The target, a bacterial DUF3574 domain-containing protein: MRRLAPLFILWAIACSSVLYVREQCDTLYFGTARPDGTSVTDAEWRQFVREVIEPHVPGFTQWAAQGEWKGKSEATHIVQIVHSAREQPPIAQMIAEYKQRFAQESVLHVRSIVWLQVR

The starting binder, a nanobody (VHH): QVQLVESGGGLVQPGGSLRLSCAASRSLSSFFSMGWYRQAPGKERESVASHYSTGSTYYADSVKGRFTISRDNAKNTVYLQMNSLKPEDTAVYYCTTLDLYTGEISWGQGTQVTVSS

Folding the sequences together gives this model.
Amino acid sequence: MRRLAPLFILWAIACSSVLYVREQCDTLYFGTARPDGTSVTDAEWRQFVREVIEPHVPGFTQWAAQGEWKGKSEATHIVQIVHSAREQPPIAQMIAEYKQRFAQESVLHVRSIVWLQVR
Amino acid sequence: QVQLVESGGGLVQPGGSLRLSCAASRSLSSFFSMGWYRQAPGKERESVASHYSTGSTYYADSVKGRFTISRDNAKNTVYLQMNSLKPEDTAVYYCTTLDLYTGEISWGQGTQVTVSS
């Protein structure tokens, strides 16, 4: 006998449209201390964001922070990108460009799974 | 591995001009970025100019208005037009690429630019 299960499945999907969606949250920690004792300036950071991040990432949040490592404090730019698994930003390339431009050894990258809803 | 062939370096007087070329062994569309770095004796290397896959460009503050980066996609070549050269521009200039998909960095052999009277 034929089943009506497809119709109930469509209704369940329509009702679930008010639920949270599972996505990826990538958080990048851009340290500003340079090996020569200078720092990445705010103007240099804004230029990097405009030239490297903005063209490849349709939406992100950024803020300034202080990082601590072995008693040393460092101004740090944090960039947070929330995206679907199907829309992967070029994070490795952006990190490599930052490290090369500013002589950085590493950039901390944290990925988390988030459930979100845009209201 | 990408191969990068640099040319156009040399000795020039202050106020003079040079044009550096960098031919890549692959299409320029395969790079996230392609550009120029320089290193003077006893100093850290620094980024000079970059051309991104998006079409945007970067210039270090010390060269803005004097240097122009451009490319010829048919020849897989990036150029650095250096005008109004100063003694402070004396360095080895390196062509670099960053792979669009892997982020792998490649470097040319370097070409010497000397600005001296």

The site is mostly helical. It comprises target Gln47, Glu51, Val52, Pro55 and His56 in one stretch, and Ala92, Gln93, Met94, Ala96, Glu97, Gln100 and Arg101 in another, with Pro90 in a loop. Numbering is sequential along each chain and follows no antibody scheme.

All structures and binding outcomes here are computed, and none has been measured. Each variant alters the incumbent, the best binder so far, and is compared with it.

## Variant 1

Problem: Binder Phe32 rests on target Val52, His56, Pro90 and Gln93. Binder Ser33 hydrogen-bonds to target Glu97, and binder Leu98 lies against target Gln93, Ala96 and Glu97. What do F32M, S33R and L98R do together?

Solution: Predicted affinity decreases sharply, and no reliable pose emerges. Two long, charged arginines may crowd the interface, though no single substitution can be blamed.

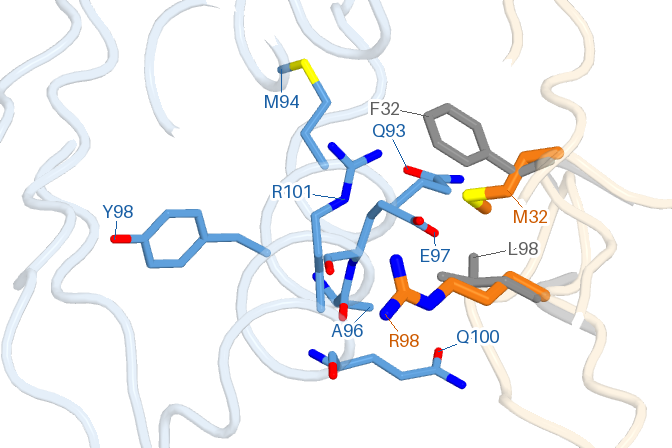
L98R and F32M overlaid on the incumbent's pose, with old side chains gray, new ones orange, and target residues, including Gln93 and Glu97, blue. Each close-up shows one of several predicted models, with close polar atoms joined by dashes; a bond that most other predictions lack is treated as absent in the text.

## Variant 2

Problem: F32S removes the same ring, while S53E and T102N change residues that graze target His56 and Gln93, respectively. How does this combination fare?

Solution: The model finds it far less likely to bind and cannot place it with confidence. Lost aromatic packing is a plausible cause.

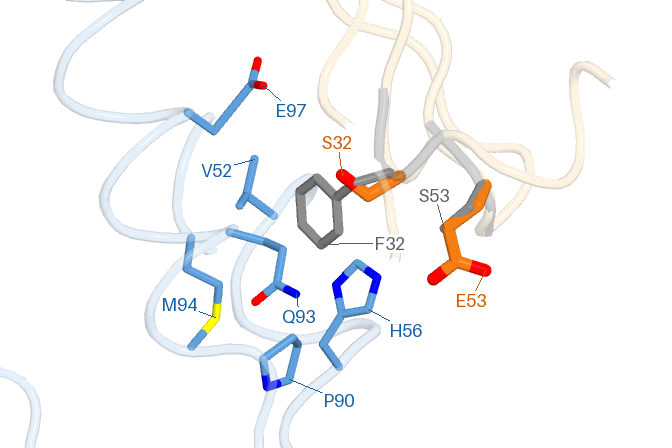
F32S and S53E overlaid on the incumbent's pose, near target Val52, His56 and Gln93.

## Variant 3

Problem: L98I moves a branch in the CDR3 side chain lying against target Gln93, Ala96 and Glu97. Does that matter?

Solution: Predicted affinity increases greatly, making this the incumbent. Ile98 keeps the same partners, and binder Ile105 gains contact with target Ala96. Branching nearer the backbone may fit this helix better.

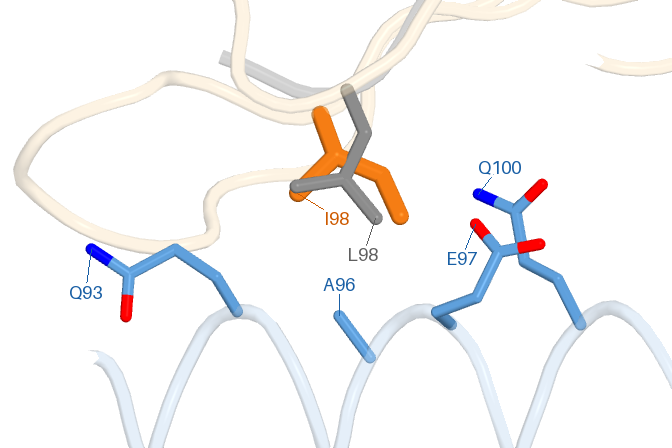
L98I beside target Gln93, Ala96 and Glu97.

## Variant 4

Problem: Binder Asp99 only brushes target Gln93. What follows from D99H?

Solution: The variant is inferior by the score. Histidine is just as peripheral, so the contacts leave the decline unexplained.

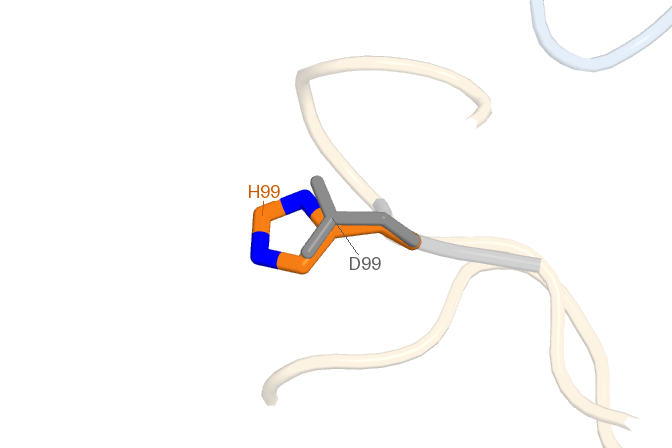
D99H, with no target residue near enough to draw.

## Variant 5

Problem: The backbones of binder Leu100 and Tyr101 hydrogen-bond to target Gln93, and binder Gly103 skims target Ala92, Gln93 and Ala96. What comes of L100W, Y101M and G103T?

Solution: The set is predicted to be damaging. Trp100 and Thr103 add packing around target Gln93, but Met101 loses the backbone bond, and binder Ile98 and Ile105 each lose a contact. The loop may shift unfavorably.

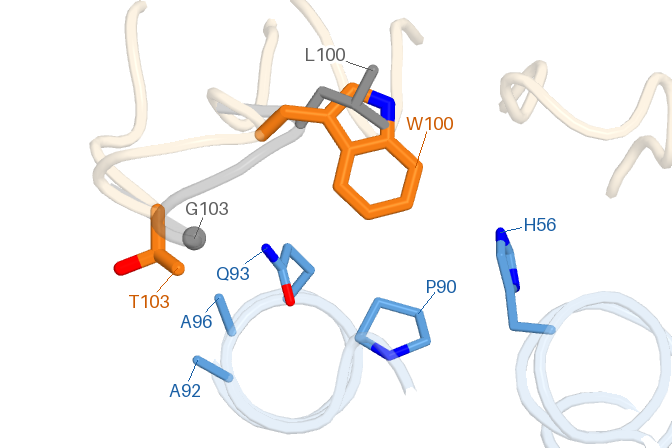
G103T and L100W near target Pro90, Ala92 and Gln93.

## Variant 6

Problem: Binder Ile105 sits against target Ala96 and Gln100. How does shortening it by I105V turn out?

Solution: By the model, this variant is more likely to bind, and it becomes the incumbent. Valine only grazes those residues, so the contacts offer no clear reason.

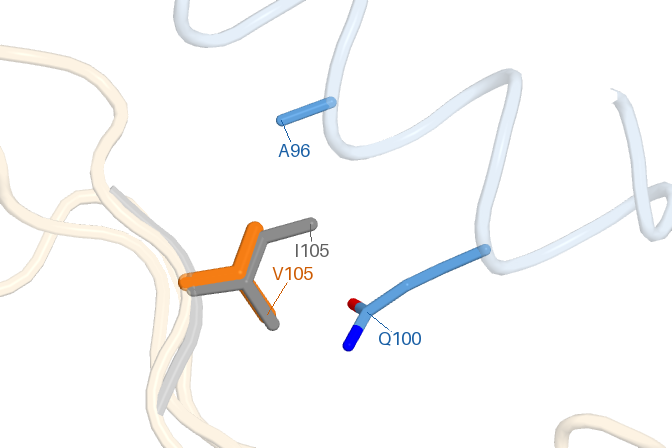
I105V beside target Ala96 and Gln100.

## Variant 7

Problem: Binder Tyr58 in CDR2 lies across target Gln47, Glu51 and Arg101. What is the effect of Y58L?

Solution: Predicted affinity decreases, although leucine keeps these partners and hydrogen bonds appear elsewhere. A flat ring may cover these long side chains better.

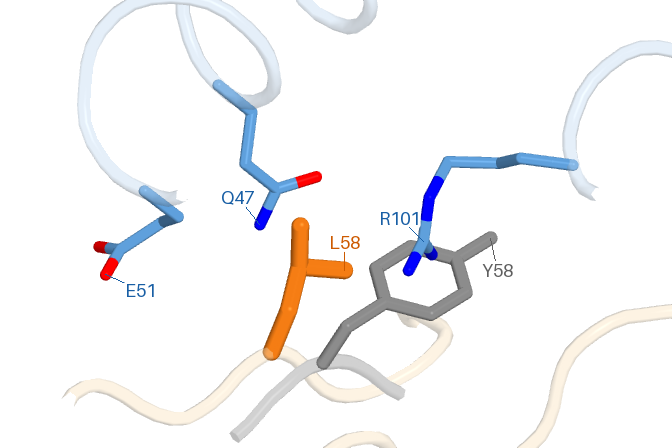
Y58L among target Gln47, Glu51 and Arg101.

## Variant 8

Problem: Binder Ile98 contacts target Gln93, Ala96 and Glu97. Binder Asp99 brushes that glutamine, and Leu100 bonds to it through its backbone. What do I98T, D99E and L100Y do?

Solution: The variant is far inferior by the score. Thr98 retains packing only with target Gln93, and binder Tyr101 loses its backbone bond. Both losses may contribute.

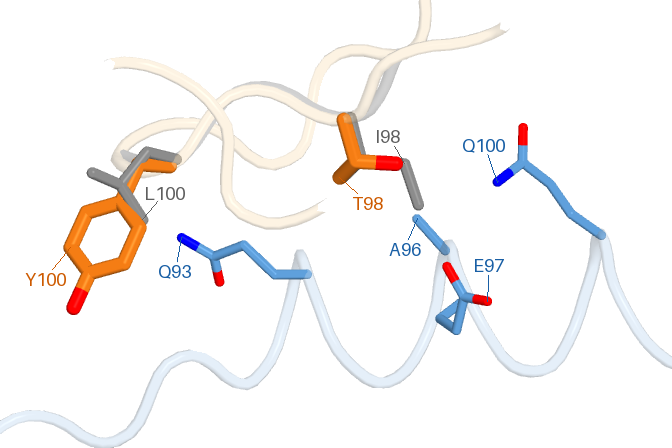
I98T and L100Y near target Gln93, Ala96 and Glu97.

## Variant 9

Problem: Binder Phe32 and Tyr52 both touch target Val52. The tyrosine also hydrogen-bonds to target Glu97 and Arg101, while binder Ser50 skims that glutamate. How do F32H, S50H and Y52W fare?

Solution: They are predicted to be severely damaging, and the pose becomes uncertain. Reshaping two central rings while adding bulk nearby probably spoils the fit.

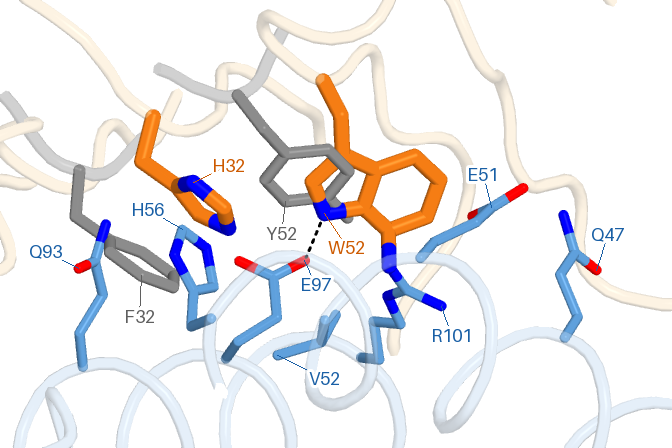
Y52W and F32H with target Val52, His56, Glu97 and Arg101.

## Variant 10

Problem: I98T alone puts a hydroxyl on the side chain facing target Gln93, Ala96 and Glu97. What happens?

Solution: Predicted affinity decreases, though less than in variant 8. Threonine hydrogen-bonds to target Glu97 but gives up packing against it and Ala96, suggesting that nonpolar contact is worth more here.

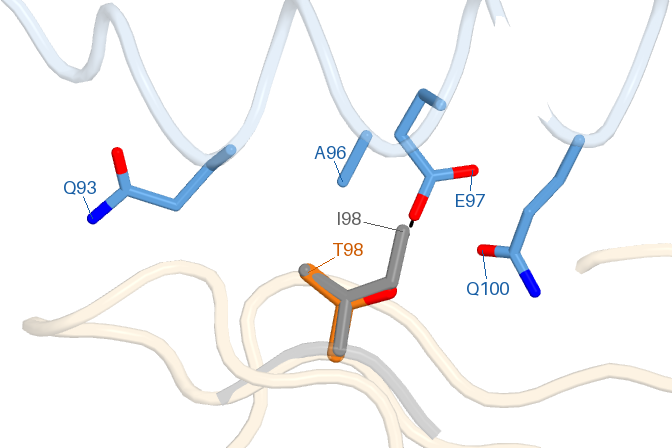
I98T beside target Gln93, Ala96 and Glu97.

## Variant 11

Problem: Binder Leu100 holds target Gln93 through a backbone hydrogen bond. What does L100P change?

Solution: The variant is less likely to bind, by the model. The bond survives, so the cost may lie in proline restricting the loop's shape.

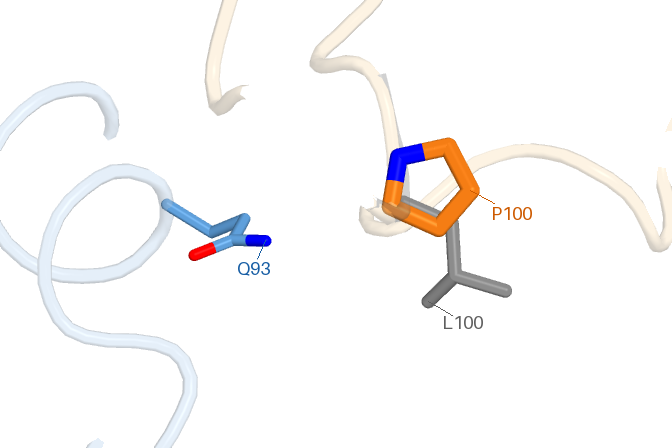
L100P beside target Gln93.

## Variant 12

Problem: F32W enlarges the ring resting on target Val52, His56, Pro90 and Gln93. How does the design respond?

Solution: Predicted affinity decreases steeply. Tryptophan reaches target Met94 and Glu97 but leaves Pro90. Binder Ser33 loses its hydrogen bond, and binder Tyr52 and Thr54 lose packing, so the larger ring probably displaces its neighbors.

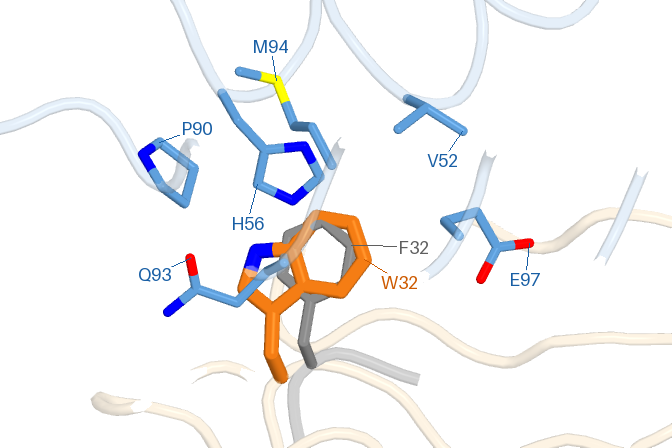
F32W among target Val52, His56, Pro90, Met94 and Glu97.

## Variant 13

Problem: Binder Thr54 leans on target Pro55, while binder Tyr59 and Thr96 graze target Gln47 and Gln100, respectively. What results from T54S, Y59Q and T96K?

Solution: By the score, the combination is inferior. Ser54 and Gln59 gain hydrogen bonds to target His56 and Gln47, and Lys96 forms a salt bridge with target Glu97. These may not repay the cost of stripping water from polar groups.

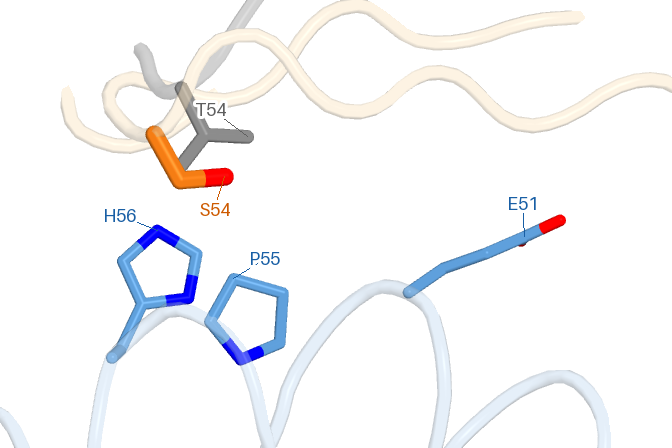
T54S near target Glu51, Pro55 and His56.

## Variant 14

Problem: Binder Ser53 brushes target His56, binder Thr54 meets target Pro55, and binder Gly103 skims target Ala92, Gln93 and Ala96. What do S53D, T54R and G103A do?

Solution: They are predicted to be advantageous, and all pass into the new incumbent. Asp53 hydrogen-bonds to target His56. Arg54 lies along target Pro55 and His56, bonding to the proline's backbone, and Ala103 settles against target Ala92 and Gln93. Any of these could contribute.

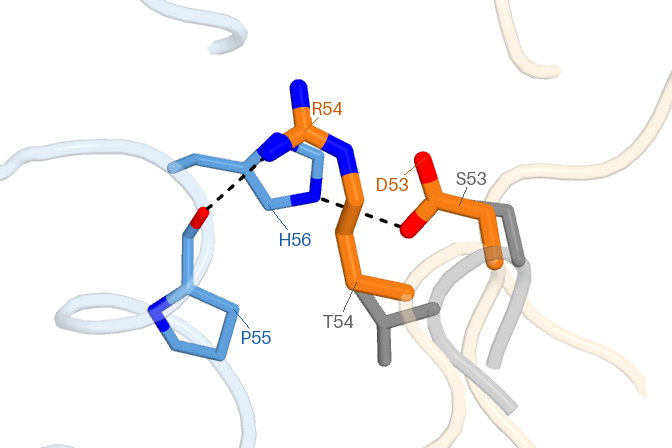
T54R and S53D beside target Pro55 and His56.

## Variant 15

Problem: Binder Tyr52 nestles against target Glu51, Val52 and Glu97, and hydrogen-bonds to Glu97 and Arg101. How does the positive charge of Y52K fare here?

Solution: Binding becomes far less likely, by the model. Lysine scarcely reaches target Glu51 and Val52, and binder Asp53 loses its bond to target His56. Charge apparently cannot replace the ring and hydroxyl.

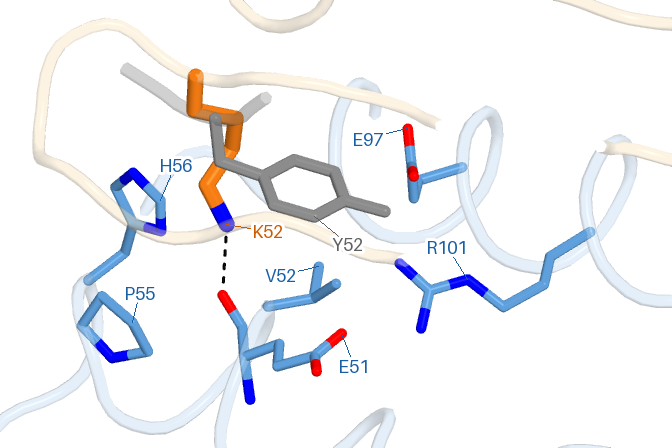
Y52K with target Glu51, Val52, Glu97 and Arg101.

## Variant 16

Problem: Y58F removes the hydroxyl from the ring covering target Gln47, Glu51 and Arg101. What is the effect?

Solution: The substitution is predicted to be tolerated, with no clear gain, so the incumbent stays. Phenylalanine keeps the same partners. Together with Y58L, this suggests that the ring matters more than the hydroxyl.

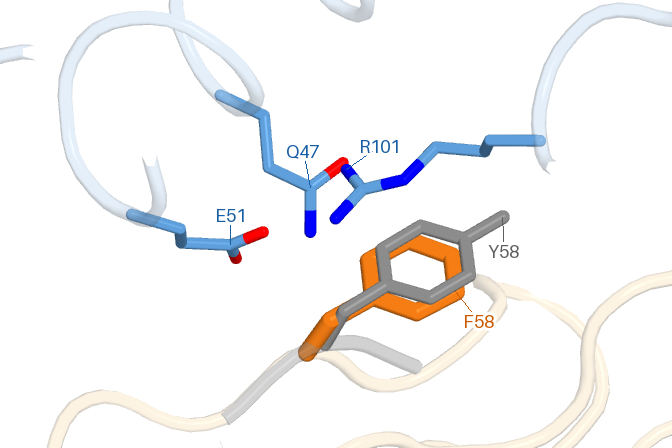
Y58F among target Gln47, Glu51 and Arg101.

## Variant 17

Problem: Binder Ser56 touches target Glu51 and hydrogen-bonds to its backbone. What follows from S56D?

Solution: Predicted affinity is about unchanged, and the incumbent keeps serine. Aspartate retains the packing without the bond, which therefore seems dispensable.

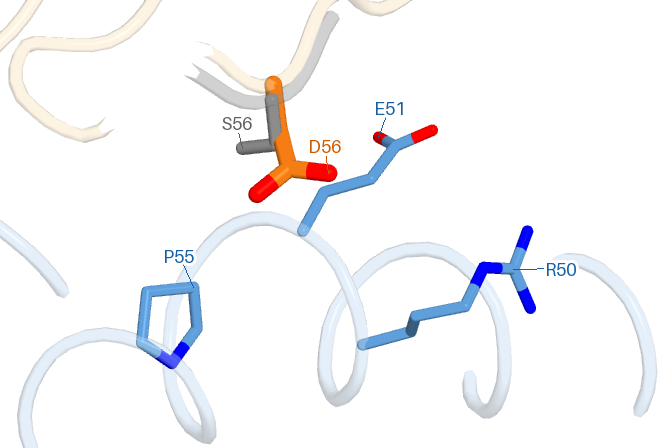
S56D near target Arg50, Glu51 and Pro55.

## Variant 18

Problem: Binder Ser50 skims target Glu97, binder Tyr52 bonds to target Glu97 and Arg101, and binder Asp53 bonds to target His56. How do S50Q, Y52F and D53Y turn out?

Solution: This variant is inferior by the score. Gln50 stays marginal, while Phe52 and Tyr53 press against the target without those hydrogen bonds. Their loss is a likely cause, though the substitutions' effects cannot be separated.

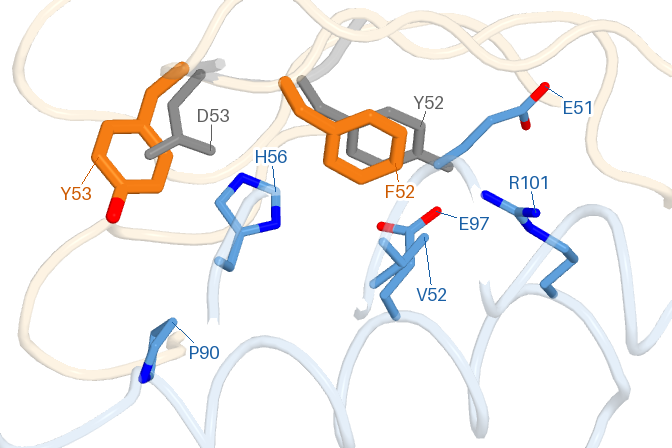
Y52F and D53Y near target Val52, His56, Glu97 and Arg101.

## What this target wants

The best design carries S53D, T54R, L98I, G103A and I105V. It is far superior to the start by the score, and its interface is confidently predicted.

Its sequence: QVQLVESGGGLVQPGGSLRLSCAASRSLSSFFSMGWYRQAPGKERESVASHYDRGSTYYADSVKGRFTISRDNAKNTVYLQMNSLKPEDTAVYYCTTIDLYTAEVSWGQGTQVTVSS

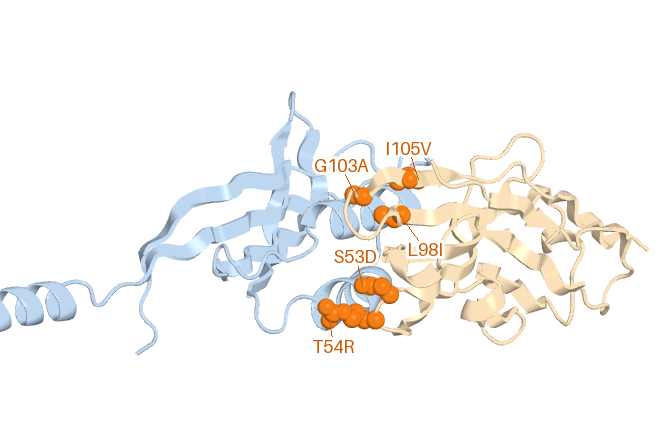
The final complex, with the target pale blue, the binder pale orange, and side chains that differ from the start as orange spheres.

The predictions favor a core of closely fitted binder rings. Phe32 lies among target Val52, His56, Pro90, Gln93 and Met94. Binder Tyr52 combines packing with hydrogen bonds to target Glu97 and Arg101, and binder position 58 takes tyrosine or phenylalanine. Binder Ser33 supplies another bond to target Glu97.

In the binder's CDR3, they favor nonpolar, branched Ile98, valine over isoleucine at 105, and a backbone that bonds to target Gln93. Binder Asp53, Arg54 and Ala103 are favored as a group.

They argue against enlarging binder Phe32, giving up the rings at 52 or 58, making 98 polar, or placing histidine at 99 or proline at 100. Extra contacts alone are a poor guide, since several variants gain them while predicted affinity decreases.